User: Which surface of this DUF3846 domain-containing protein does the 69-residue minibinder cover?

Target: MKDEKIKVLALLPMELPKEIELDNTLEAMQKFVDGNIECLTFYDSGSEVILVCNDEGKLLGLPLNRPLWDGADVLAGPGFLAGCDSEGNLTSLPQSAMDFYKEKFRAFIIEI

Starting binder: SIPEPGREPIELIIYVKPGMTETEVLEKFLEKVDELLKDMDAELVELVVNAKFEGGDWNVIARVIAKKN

In silico complex, binder last:
Amino acid sequence: MKDEKIKVLALLPMELPKEIELDNTLEAMQKFVDGNIECLTFYDSGSEVILVCNDEGKLLGLPLNRPLWDGADVLAGPGFLAGCDSEGNLTSLPQSAMDFYKEKFRAFIIEI
Amino acid sequence: SIPEPGREPIELIIYVKPGMTETEVLEKFLEKVDELLKDMDAELVELVVNAKFEGGDWNVIARVIAKKN
Repeated sequence: MKDEKIKVLALLPMELPKEIELDNTLEAMQKFVDGNIECLTFYDSGSEVILVCNDEGKLLGLPLNRPLWDGADVLAGPGFLAGCDSEGNLTSLPQSAMDFYKEKFRAFIIEI
Repeated sequence: SIPEPGREPIELIIYVKPGMTETEVLEKFLEKVDELLKDMDAELVELVVNAKFEGGDWNVIARVIAKKN
């Protein structure tokens, strides 16, 4: 387990994406998403990027965040995007991916 | 035209409760936009809405351009 902070892109319901630092520990990630984590893999920025989110967010009725995969699924509750190394460890999100996902996830859900 | 400094584009994806009329959707949507602008201490500059009614559901995407006060 790495004992360092990583820079990630926070995706919060009803908020624009925000660059934050997060301790690179399971405990910090679980606290951020308020529960057990689920990891989803994205490749559309040109590199492997991991979305960490609550694995029961929809079942818990957490606020809707963003559509995923062109609307095939939906993110509920807090999540964040991190980088990934060749050994599967989470790393800071590269700046190019940071900029790409800030634009991709600028739109957020409003339930009416 | 030249973009003004401090303008912030906000894009919204609107999920609508079943059974709302078009008038109810518009009224609630505008209410939510007003709440967001107040929370941001900003004023509306431009609002573009793309709404489709498909399969009994509303699909609404809105672009809100705001100027921070």

Reply: It covers the target's largely hydrophobic C-terminal strand, from Ala107 to Ile112, along with nearby Leu64 and Pro67. The binder's first strand pairs with that strand through backbone hydrogen bonds, and its first helix lies against the target's side chains. All structures and effects on binding described here are computed predictions, with no laboratory measurement behind them.

User: Call the best design so far the template, and build each round on it. What does Asp39Arg do in the binder's helix?

Reply: Predicted affinity increases with Asp39Arg, and the change enters the template. Aspartate has no lasting contact with the target, whereas arginine hydrogen-bonds to the backbone of target Met14. That bond need not be the cause, since the change also removes a negative charge near a target loop that carries Glu15.

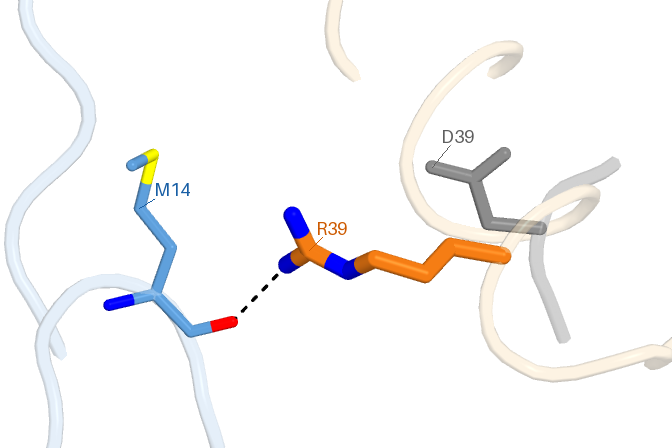
Asp39Arg beside target Met14, with the old side chain in gray, the new one in orange and the target in blue. Dashes in these pictures mark polar contacts in a single prediction; the text follows the consensus of the predictions, so the two can differ.

User: What about Lys17Leu, in the loop after the first strand?

Reply: The Lys17Leu variant is expected to be a far weaker binder, so lysine stays. Lys17 makes a backbone hydrogen bond with target Ile112 and rests against it, but with leucine the binder cannot be placed reliably. Leucine has the same backbone groups, so the loss may involve the loop's shape or lysine's charge near the target's C-terminus.

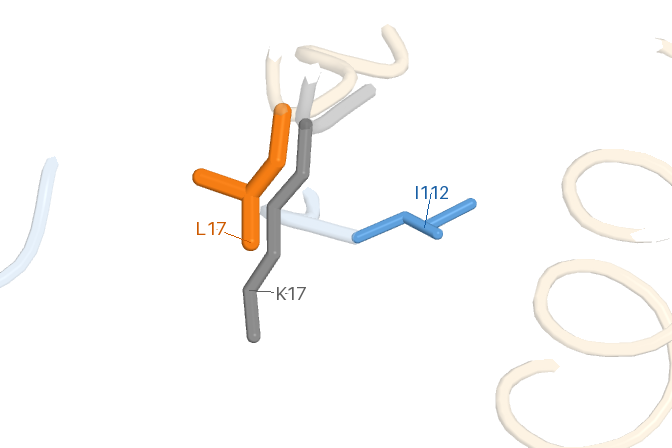
Lys17Leu with target Ile112.

User: And Tyr15Asn, within that strand?

Reply: Tyr15Asn underperforms in silico and is dropped. Tyrosine lies against target Leu64, Ile109 and Glu111 while its backbone pairs with Ile110 and Ile112. With asparagine, the binding arrangement becomes uncertain. A short polar side chain probably cannot cover this mostly nonpolar patch as an aromatic ring does.

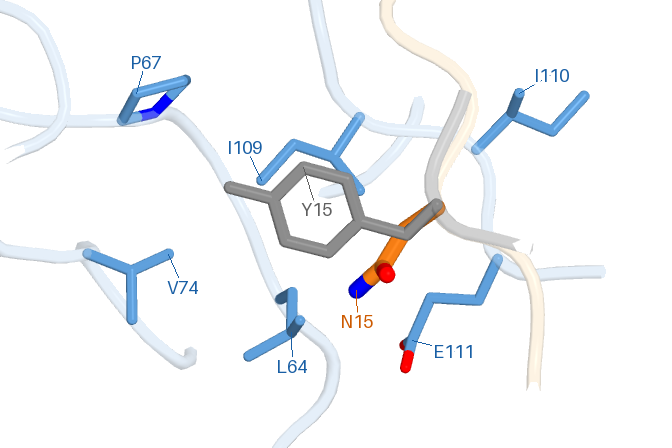
Tyr15Asn among target Leu64, Pro67, Val74, Ile109, Ile110 and Glu111.

User: Next door, how does Ile14Val fare?

Reply: Ile14Val outperforms the template in silico and is carried forward. Valine touches target Ile110 and Ile112 just as isoleucine does, and binder Phe29 now meets Ile110 too. Both side chains are beta-branched and suit a strand, and the smaller one may let the helix settle closer.

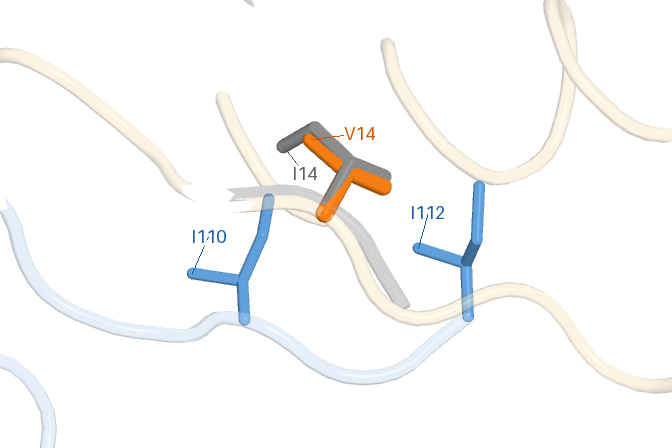
Ile14Val with target Ile110 and Ile112.

User: What happens with Leu36Tyr in the helix?

Reply: Predicted affinity decreases with Leu36Tyr, so the template keeps leucine. Either residue contacts target Phe108, and binder Ile10 gains a contact with target Leu16. However, binder Val14 and Phe29 lose target Ile110, and binder Tyr15 loses target Glu111. The bulkier ring seems to disturb the fit farther along the interface.

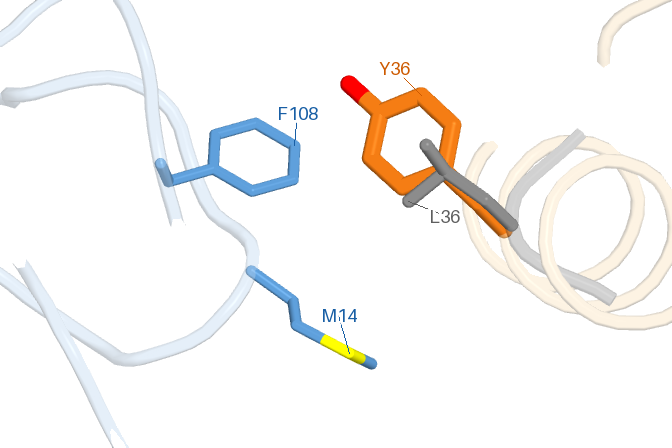
Leu36Tyr near target Met14 and Phe108.

User: And Phe29Asp, in the same helix?

Reply: Phe29Asp underperforms by a wide margin in silico and is set aside. Phenylalanine contacts target Ile110, while the aspartate variant has no dependable modelled complex. Burying a charge among hydrophobic side chains is costly, and here it could upset both the interface and the binder's own fold.

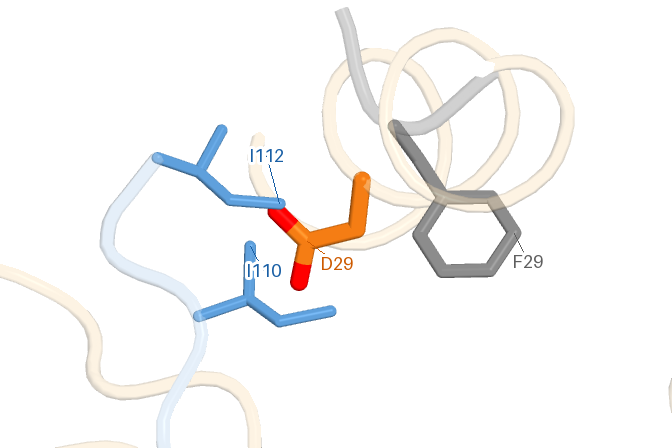
Phe29Asp with target Ile110 and Ile112.

User: Back at position 39, what does Arg39Met do?

Reply: Predicted affinity is about the same with Arg39Met, and arginine remains. Arginine touches target Met14 and hydrogen-bonds to its backbone, whereas methionine makes no persistent contact. Those interactions therefore appear to contribute little.

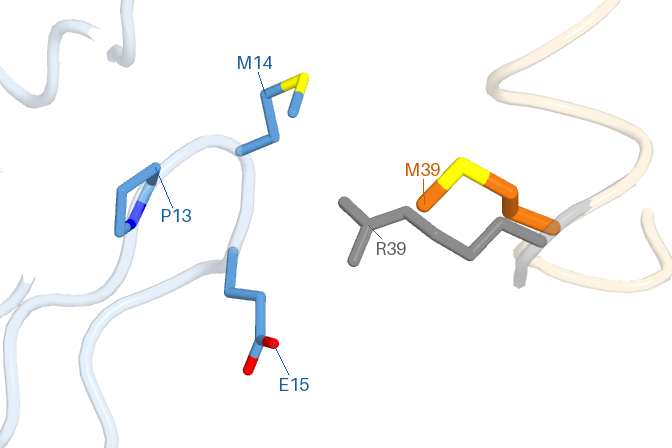
Arg39Met beside target Pro13, Met14 and Glu15.

User: How about Val25Phe, early in the helix?

Reply: Val25Phe performs on a par with the template in silico and is not kept. Valine only grazes target Ile112. Phenylalanine makes fuller contact and binder Phe29 also reaches that residue, although binder Arg39 no longer rests against target Met14. There seems to be room for a ring here, but no net benefit.

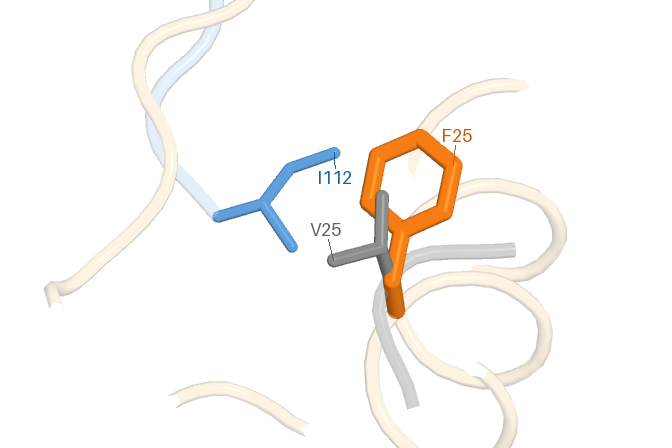
Val25Phe with target Ile112.

User: What does Ile10Glu do in the first strand?

Reply: Predicted affinity decreases sharply with Ile10Glu, leaving the template as it is. Isoleucine sits against target Phe108, and with glutamate no clear bound arrangement emerges. A carboxylate is a poor partner for an aromatic face, which suggests that this position needs a nonpolar side chain.

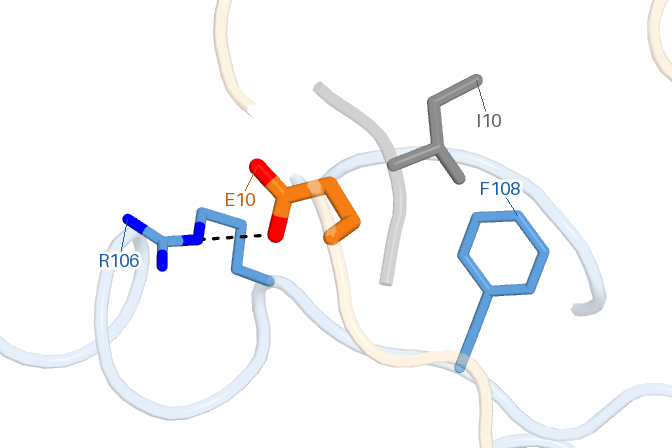
Ile10Glu near target Arg106 and Phe108.

User: And Arg39Asn?

Reply: The Arg39Asn variant is expected to bind about as well as the template, which retains arginine. Asparagine gives up the hydrogen bond and the packing with target Met14. Since arginine, methionine and asparagine fare alike, the gain in the first round most likely comes from removing aspartate.

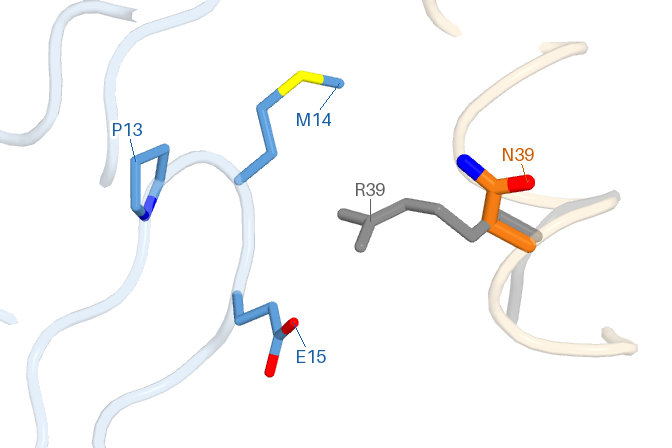
Arg39Asn beside target Pro13, Met14 and Glu15.

User: What if Phe29Leu comes together with Asp57Glu?

Reply: With Phe29Leu and Asp57Glu, the design is expected to be a far stronger binder, and both join the template. Phenylalanine's contact with target Ile110 gives way to leucine's light touch on Ile112. Position 57, in the binder's third strand, has no stable target contact with either residue. These contacts do not explain the gain, and neither change can be credited alone.

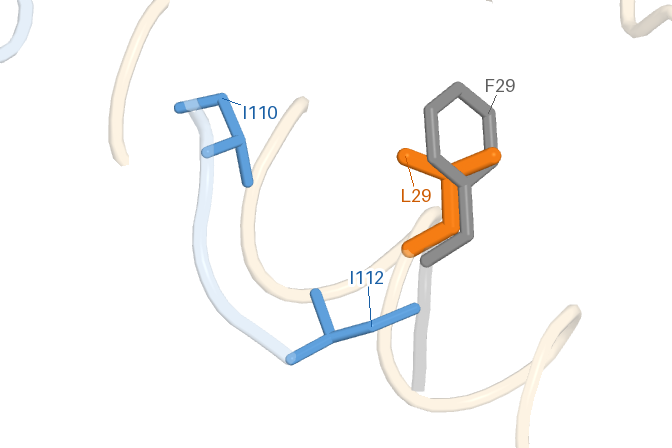
Phe29Leu with target Ile110 and Ile112.

User: How do Glu8Val and Ile13Pro fare, both in the first strand?

Reply: Glu8Val with Ile13Pro underperforms badly in silico, and neither is kept. Binder Glu8 brushes target Leu16 and Arg106, while valine brushes only Arg106. Proline retains isoleucine's contacts with target Pro67, Ala107, Phe108 and Ile109, but it has no amide hydrogen and loses the backbone bond to Phe108. Binder Glu11 also loses its bond to target Phe108 and its contact with Ala107, and binder Ile10 parts from Phe108. Broken strand pairing is the likely cause, though the changes are not tested separately.

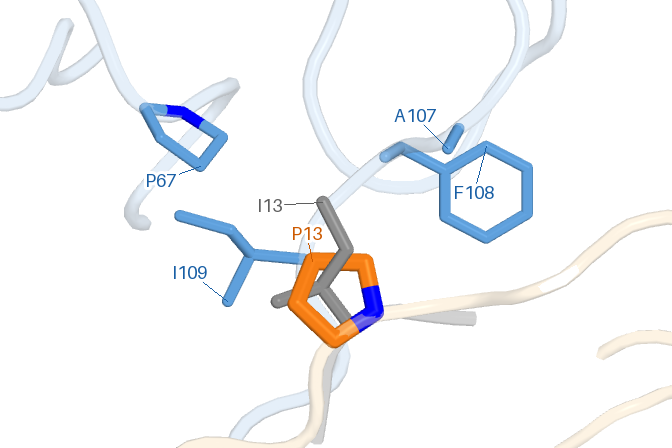
Ile13Pro among target Pro67, Ala107, Phe108 and Ile109.

User: What about Glu11Leu with Val16Ile, on the same strand?

Reply: Glu11Leu and Val16Ile leave predicted affinity essentially unchanged, so the template stands. Leucine keeps the contact with target Ala107 and the backbone bond to Phe108, and adds a backbone bond to Arg106. Isoleucine, like valine, meets target Ile112. Binder Pro9 and Ile10 also reach target Arg106 and Leu16, respectively, yet the added contacts bring no evident advantage.

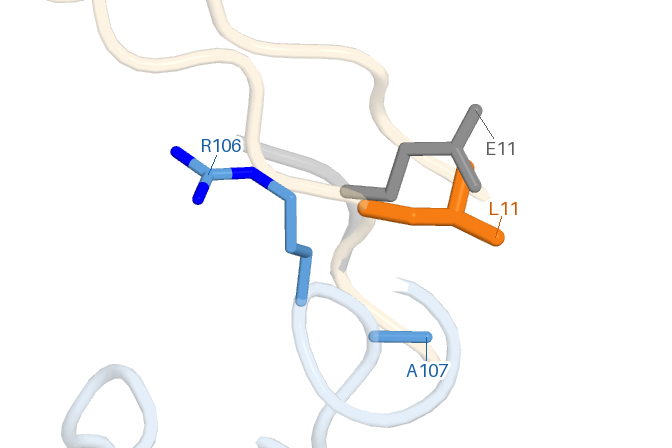
Glu11Leu with target Arg106 and Ala107.

User: And Lys68Pro, in the third strand?

Reply: Lys68Pro roughly matches the template in silico and is not adopted. Neither residue holds a contact with the target. Elsewhere, binder Ser1 hydrogen-bonds to target Glu15 and Leu16, binder Pro3 touches that leucine, and binder Leu36 loses target Phe108. These shifts may simply reflect a mobile binder N-terminus.

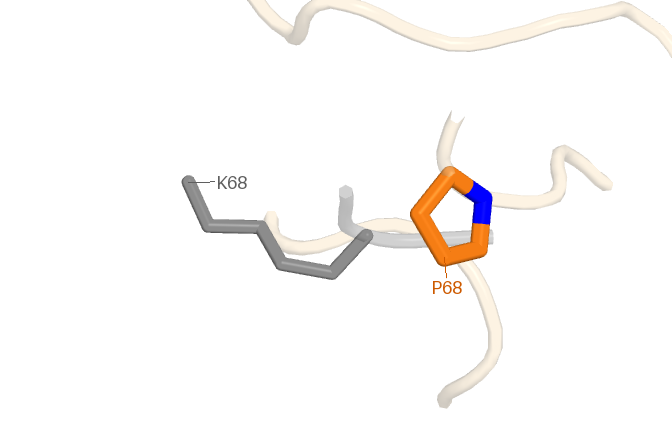
Lys68Pro, with no target residue close enough to be drawn.

User: What does Ile10Phe do?

Reply: Predicted affinity increases with Ile10Phe, which becomes part of the template. Phenylalanine keeps the contact with target Phe108 and extends to target Leu16, while binder Glu11 gains a backbone bond with target Arg106. The ring plausibly bridges these hydrophobic side chains better than isoleucine, in a spot that glutamate suits poorly.

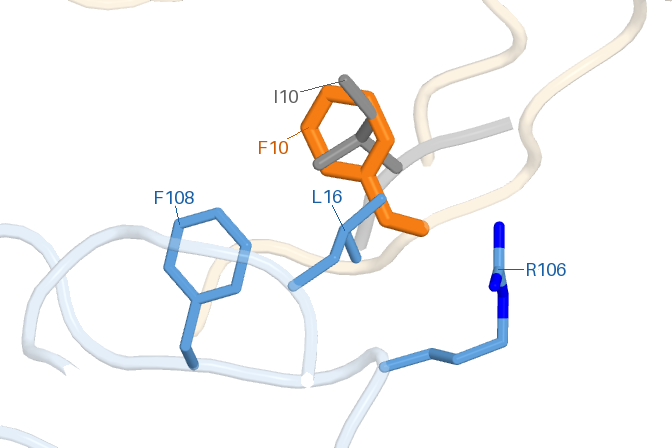
Ile10Phe among target Leu16, Arg106 and Phe108.

User: How about Arg7Glu, Leu29Val and Leu36Ile together?

Reply: Arg7Glu, Leu29Val and Leu36Ile jointly outperform the template in silico, and all are kept. Loop position 7 has no lasting target contact before or after. Leu29 skims target Ile110 and Ile112, whereas valine skims only Ile112. Position 36 stays against target Phe108, and binder Val25 now sits against target Ile112. The helix may fit more snugly, but no single change can take the credit.

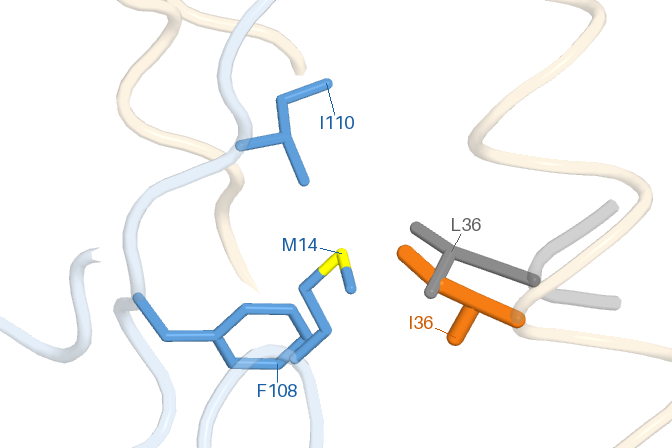
Leu36Ile near target Met14, Phe108 and Ile110.

User: Which design ranks best overall?

Reply: It is the template from that round: SIPEPGEEPFELIVYVKPGMTETEVLEKVLEKVDEILKRMDAELVELVVNAKFEGGEWNVIARVIAKKN

It differs from the start by Arg7Glu, Ile10Phe, Ile14Val, Phe29Val, Leu36Ile, Asp39Arg and Asp57Glu. It is expected to be a far stronger binder than the starting design, and its interface is predicted with confidence.

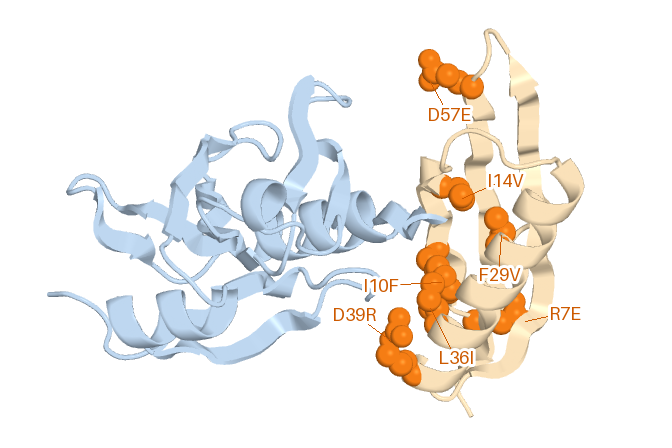
The final complex, with the target in pale blue, the binder in pale orange and side chains that differ from the start as orange spheres.

User: So what does this target want from a binder?

Reply: The predictions favor an unbroken strand pairing, with the backbone of binder positions 11, 13, 15 and 17 bonded along target Arg106 to Ile112. Hydrophobic side chains surround that pairing: an aromatic ring at 10 for target Leu16 and Phe108, leucine at 12 for Phe108 and Ile110, and valines at 14 and 16 toward Ile112. On the other face, isoleucine at 13 and tyrosine at 15 cover target Pro67, Leu64 and Ile109. Lysine at 17 is worth keeping.

In the binder's helix, the best-ranked designs carry modest aliphatic residues at 29 and 36, while 39 accepts arginine, methionine or asparagine. The predictions argue against the acidic residues tried at 10, 29 and 39, asparagine at 15, leucine at 17, tyrosine at 36 and, most likely, proline in the middle of the pairing strand.